User: The target is a transcriptional regulatory protein from Frankiaceae: MAAHAGFAERTFAGPTVDVDRVAWQVLVDGRPVDLTYLEFEVLDYLVRHPGRVHSREELLREVWRQDPGELGASAPRTVDVMITRLRRKLGLQHRDRIETVRRVGYRYRPAAGDPRRSHRPSTL

The starting antibody Fv, numbered sequentially along its heavy (HC) and light (LC) chains, is: VH: QITLKESGPTLVKPTQTLTLTCTFSGFTLTTSFVIVSWIRQPPGKALEWLALINGNDMKHNNPSLKSRLTVTKDTSKNQVVLTMTNMDPVDTATYYCARLILGIGFLYWGQGTLVTVSS VL: DIQMTQSPSSLSTSVGDRVTITCRASQGIDTSLAWYQQKPGKAPKLLIYEADILLSGVASRFSGSGSGTDFTFTISSLQPEDVATYFCQQRYDFSFTFGQGTKLEIK

Co-folded model of the target and the binder:
């Protein structure tokens, strides 16, 4: 008989999205979520700048480290695809933390009651 | 403008160790997002990825060649160095260094250097 | 490791013809696929990334499509300067496997 072994990893910190760059791990409500390297980097960047609206061009420049003009006219669609993948992996409870600001870009909204997710000393 | 250039010996004897240097400009290898990689191509054959290194010293080697490859960097000189041990005539190839952009690919390549392995 | 199989291995056709090259991955790779052009004596040139996004400066006659395991590269109207070898490459994991290539020639 197969055992139900999955409950040891239940959340301890309440409803959160928790990005750990040292462990290279994302926990959604205490459960690990498998991200590709680029998905992780996009999410980490957004979480480190909560409330700030990032244009698609800024994300290409700052996360992809590439001049958007060299990537082709459809390159902003790559950001949209990545955001869609991230929202799906965050699940129904958290997908709206990544907000679309129409005709401007994307921003991350931290959980209510959590004072701040952005890391003060490592932003340099 | 981003450039990369490979340098090192063009002739190596079997069993010797190959050391190649990639010297680049237009970027620095200082963050996790910047990646330099080595790729080779035997004459008339497919490209084969060899190894990569990023600015935080994260490294990956092609599993089929893992124990033969070492990749290191010198950030102050804008250089990446590939070392490949126990060379064999089947390792004769053009060796490229290239900048990898995650989610995109190898956008910037050096000209390549042909390394011949023979007695 | 993820194997990439291109088809055909060589192709000879006429200027103005539509060219189609396929690439098959041994496992699902979502859209993490790139297409390169290589002319003799030159380093490869990236044309298409993420299966279907043309790099800036790449002619609009080039296109890509597909997801999962099956991918297609198309030249809508072959030009003399398109004679080259074309490679697909997966970027899904850190094996970065290339296809074996397709040599394209004009009759």

Model: All structures and binding effects here are computed estimates that still need experimental testing.

User: Would HC F33W + LC Y49K disrupt binding to the target?

Model: Yes, predicted binding is severely disrupted. In the parent, HC F33 rests against target E41 and R65, while LC Y49 touches target L71 and hydrogen-bonds to its backbone. The mutant has no reliable bound structure. Tryptophan may crowd its site, or lysine may suit the leucine poorly, but their effects cannot be separated.

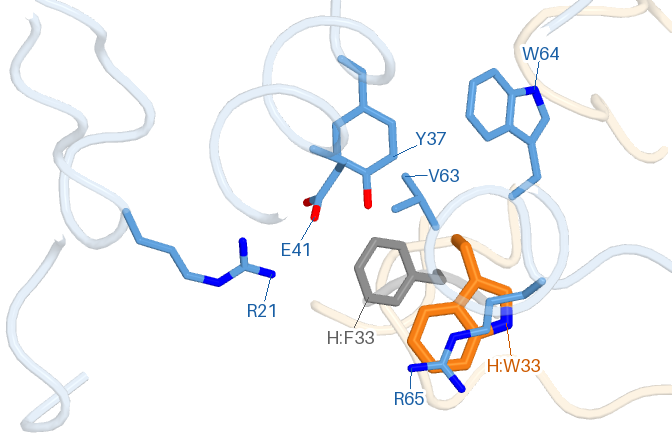
HC F33W (old side chain gray, new orange) is shown with target E41 and R65 (blue). Only one of the repeated predictions is pictured each time, with dashes for its possible hydrogen bonds; the description keeps to bonds found in a majority of the models.

User: Briefly: HC I101V + HC G103R and binding?

Model: The pair is predicted to impair it. HC I101 only grazes target W64 and Q66, and HC G103 grazes target L38 and W64. The mutant's placement is uncertain, so it is only an inference that a long, charged arginine fits badly beside those hydrophobic residues.

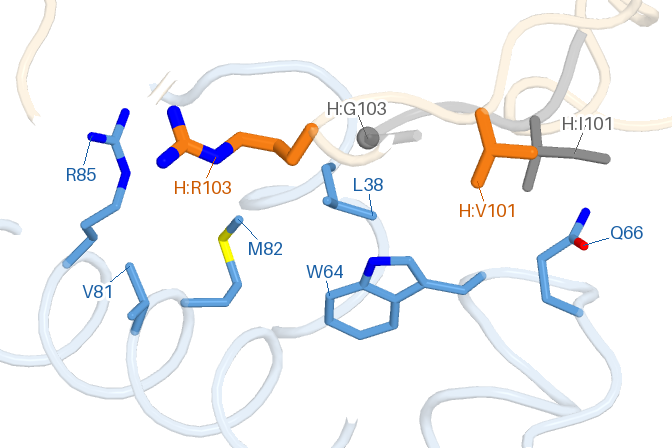
HC I101V + HC G103R is shown with target L38, W64 and Q66.

User: If we introduced HC G103W + LC S56Y, should we expect the binder to improve?

Model: No, expect a steep decline. In the parent, LC S56 hydrogen-bonds to the target G69 backbone and touches target E70. The mutant yields no trustworthy complex. Both large replacements for HC G103 accompany losses, suggesting limited room, though neither is tested alone.

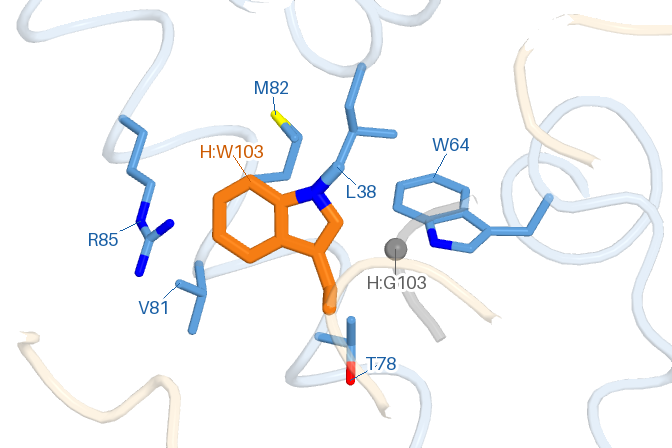
HC G103W is shown with target L38, W64 and M82.

User: Describe the binding consequence of HC L102V + HC Y108H.

Model: None, by prediction. Valine at HC 102 keeps leucine's contact with target Y37 and adds target L38. Histidine at HC 108 loses tyrosine's hydrogen bonds to target Q66 and E70, while HC R99 gains one to that glutamine. Gains and losses may cancel, and the parent stays.

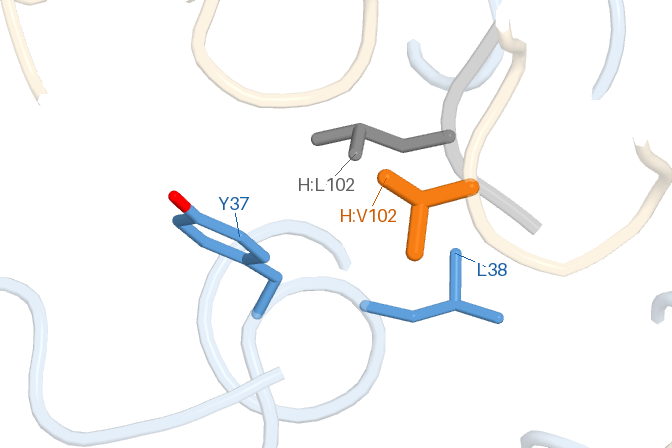
HC L102V is shown with target Y37 and L38.

User: Does HC F33N + LC D52N strengthen binding?

Model: No, predicted binding stays about the same. HC N33 gives up the ring's contact with target E41, stays against target R65 and hydrogen-bonds to the backbone of target E62 and V63. LC D52N turns a salt bridge with target R77 into a hydrogen bond. The pair is not carried forward.

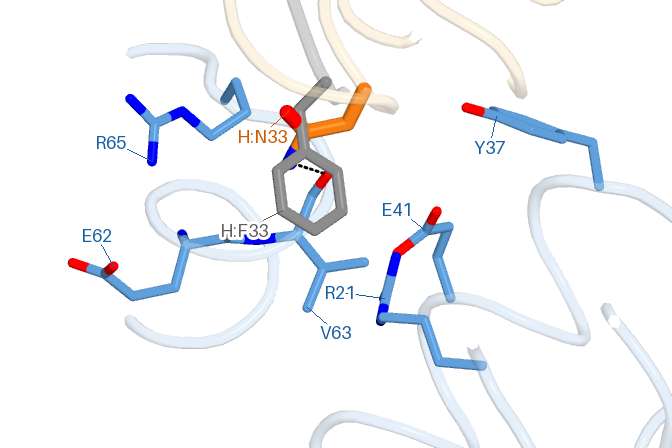
HC F33N is shown with target E41, E62, V63 and R65.

User: Would LC F94Y disrupt binding?

Model: No, modelled binding looks undisturbed. Either ring lies against target Y37, and the added hydroxyl hydrogen-bonds to that residue's backbone. HC R99 meanwhile loses its bond to the target R65 backbone, perhaps offsetting the gain. The parent is unchanged.

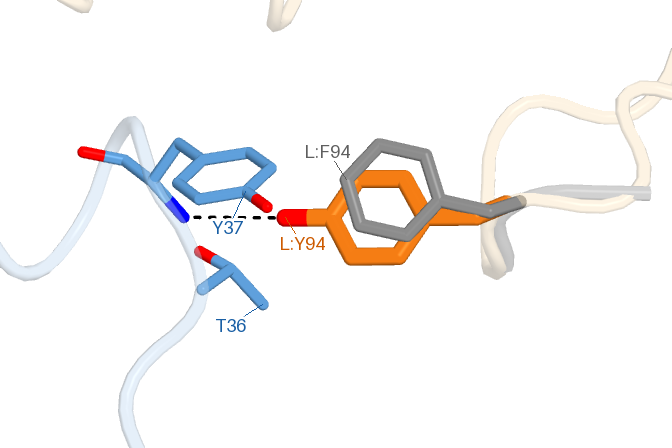
LC F94Y is shown with target T36 and Y37, with the old binder laid onto the new pose.

User: Briefly: HC L102P + LC S56N and binding?

Model: No effect is predicted, so neither is kept. HC P102 still touches target Y37 and adds a backbone hydrogen bond to target W64. LC N56 preserves serine's contacts and reaches target L71. Other contacts shift both ways, with LC Y49 losing its bond to that leucine's backbone.

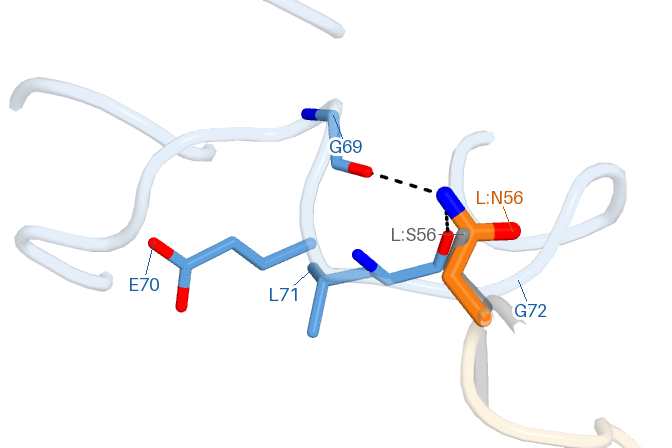
LC S56N is shown with target G69, E70 and L71.

User: If we introduced HC S32R + HC F33N, should we expect improvement?

Model: Yes, improvement is expected, and this mutant becomes the parent. Where serine hardly reaches the target, HC R32 forms a salt bridge with target E41 and lies against target W24 and R21, despite the latter's like charge. HC N33 touches target E41 and hydrogen-bonds to the target V63 backbone. LC D30 also gains salt bridges with target R85 and K89. The new charge pairing plausibly helps, though this mutant isolates neither substitution.

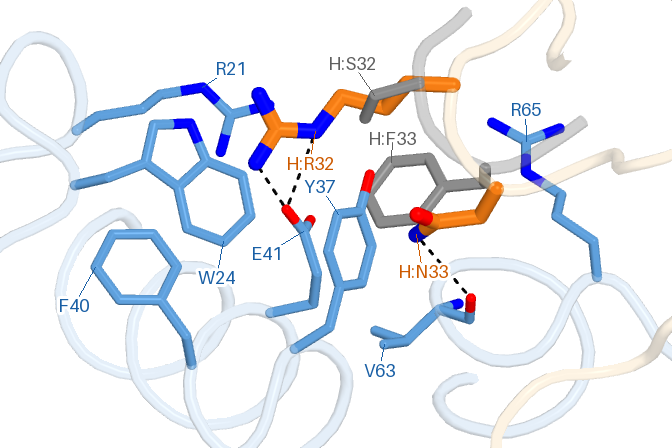
HC S32R + HC F33N is shown with target R21, W24, E41 and V63.

User: Describe the binding consequence of HC R32L.

Model: Decline, as modelled. Leucine touches target W24, Y37 and E41 but cannot form arginine's salt bridge, and LC D30 loses its bridges to target R85 and K89. Pairing with the glutamate seems to matter more than hydrophobic contact here, so arginine stays.

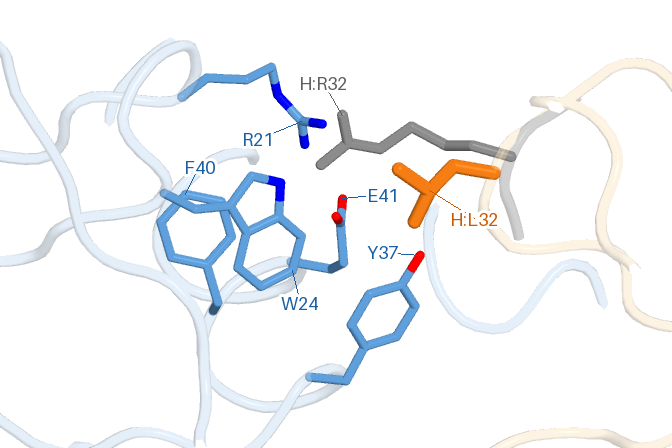
HC R32L is shown with target W24, Y37 and E41.

User: Does HC V34A + LC T31K strengthen binding?

Model: No, computed binding gets much weaker. In the parent, HC V34 touches target R65 and LC T31 hydrogen-bonds to target R85. The mutant cannot be placed with confidence. Alanine may sacrifice packing, and lysine may be repelled by target R85.

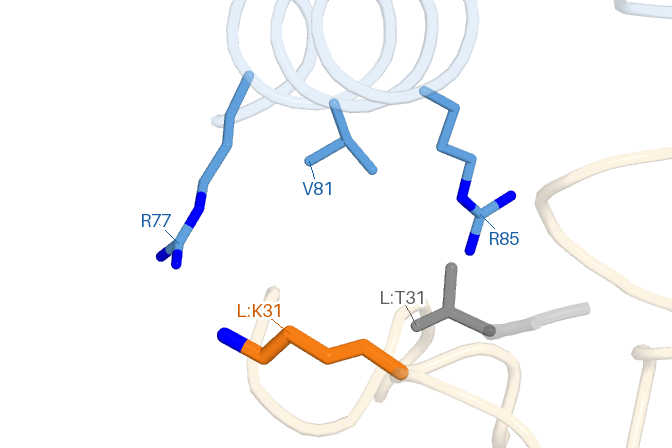
LC T31K is shown with target R77, V81 and R85.

User: Would LC I53W + LC L54H disrupt binding?

Model: Yes, binding is predicted to suffer. LC I53 touches target R77, whereas tryptophan also covers target S74, T78 and V81. However, LC 54 loses its backbone hydrogen bond to target S74, and LC D30 loses its bridges to target R85 and K89. Broader packing apparently fails to repay those polar losses.

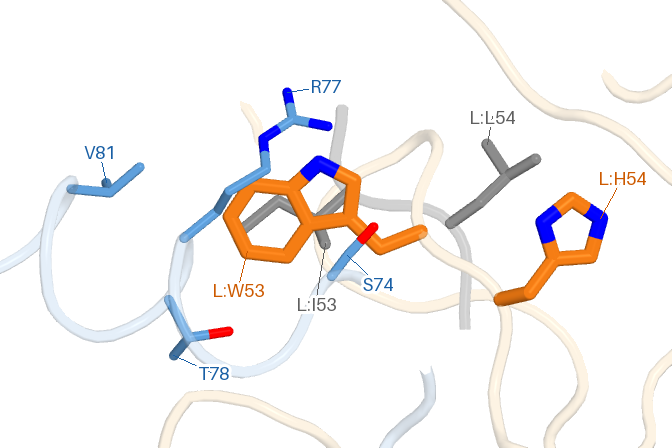
LC I53W + LC L54H is shown with target S74, R77, T78 and V81.

User: Briefly: HC R99Y and binding?

Model: It impairs predicted binding. Arginine hydrogen-bonds to the target R65 backbone, while tyrosine merely brushes target Q66. HC V34, HC I101 and HC Y108 also lose contacts, suggesting that the long, flexible donor helps seat this stretch of the target.

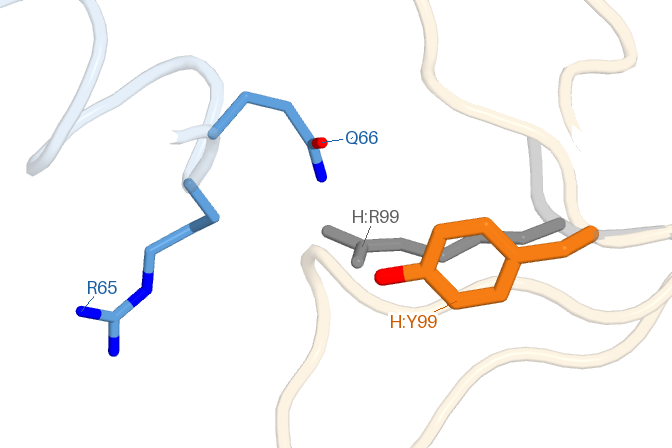
HC R99Y is shown with target R65 and Q66.

User: If we introduced HC Y108G, should we expect improvement?

Model: No, expect a decline. Tyrosine hydrogen-bonds to target Q66 and E70, and glycine makes no lasting contact. The earlier histidine mutant loses those bonds without a net penalty, so ring bulk or backbone stiffness may also matter, although that mutant has a different parent and a second substitution.

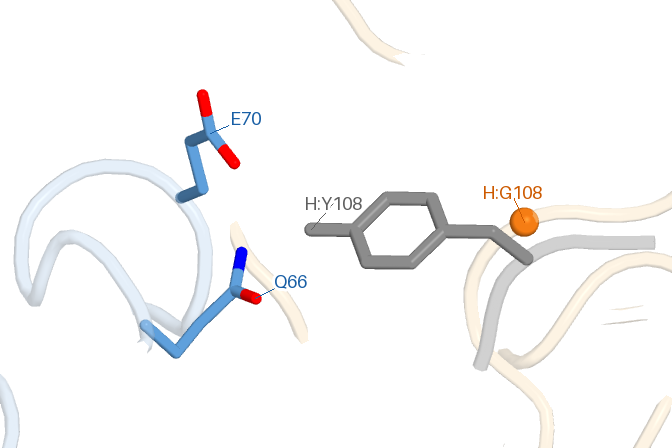
HC Y108G is shown with target Q66 and E70.

User: Describe the binding consequence of HC T31H.

Model: Improvement, predicted to be large, making this the new parent. Threonine and histidine both rest against target R65. Next door, HC R32 gains a backbone hydrogen bond to target Y37 but leaves target W24, and HC N33 gains a hydrogen bond to target E41. Histidine may settle the loop more favorably, though the contacts do not fully explain so large a gain.

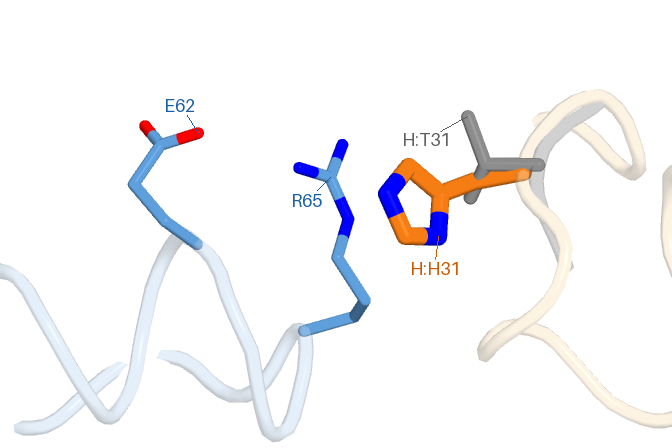
HC T31H is shown with target E62 and R65.

User: Does HC I35F + LC F96L strengthen binding?

Model: Yes, it strengthens predicted binding, and both substitutions are kept. HC I35 has no stable target contact, whereas phenylalanine reaches target Y37, as HC M58 now does too. LC 96 makes no steady target contact before or after. The smaller leucine might make room for the new ring, but the credit belongs to the pair.

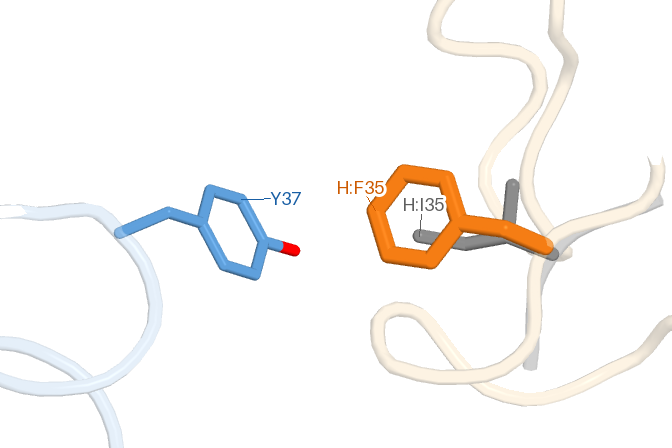
HC I35F is shown with target Y37.

User: Which design is best overall?

Model: The best carries HC T31H + HC S32R + HC F33N + HC I35F + LC F96L and is predicted to bind far better than the start: VH: QITLKESGPTLVKPTQTLTLTCTFSGFTLTHRNVFVSWIRQPPGKALEWLALINGNDMKHNNPSLKSRLTVTKDTSKNQVVLTMTNMDPVDTATYYCARLILGIGFLYWGQGTLVTVSS VL: DIQMTQSPSSLSTSVGDRVTITCRASQGIDTSLAWYQQKPGKAPKLLIYEADILLSGVASRFSGSGSGTDFTFTISSLQPEDVATYFCQQRYDFSLTFGQGTKLEIK

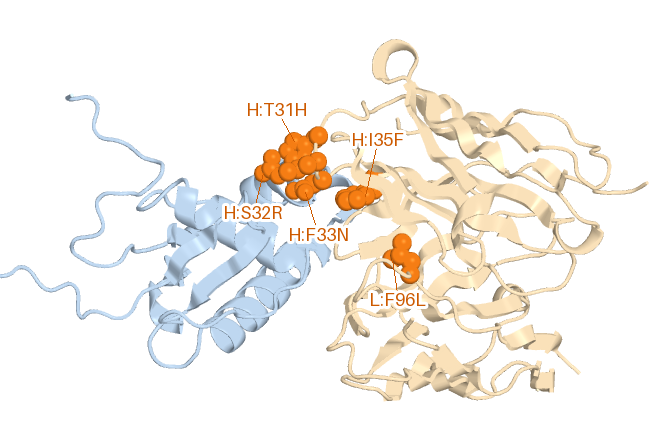
The final complex shows the target in pale blue and the binder in pale orange, with substituted side chains as orange spheres.

User: What does this target want from a binder?

Model: The predictions favor a polar first heavy-chain loop: histidine at HC 31 against target R65, arginine at HC 32 pairing with target E41, and asparagine at HC 33 supplying hydrogen bonds. They favor surrounding target Y37 with aromatic and hydrophobic side chains, namely HC F35 (introduced with LC L96), HC M58, HC L102 and LC F94.

HC R99 and HC Y108 appear worth keeping for their reach to target R65, Q66 and E70, while HC I104 supplies hydrophobic contact with target W64 and L71. Acidic LC D30, LC E50 and LC D52 meet target R88, R85 and R77 respectively, although a mutant with asparagine at LC 52 is tolerated.

The predictions disfavor leucine at HC 32, tyrosine at HC 99 and glycine at HC 108. Less certainly, because the evidence comes from paired substitutions, they argue against bulk at HC 103, tryptophan at HC 33 or LC 53, and lysine at LC 31 or LC 49.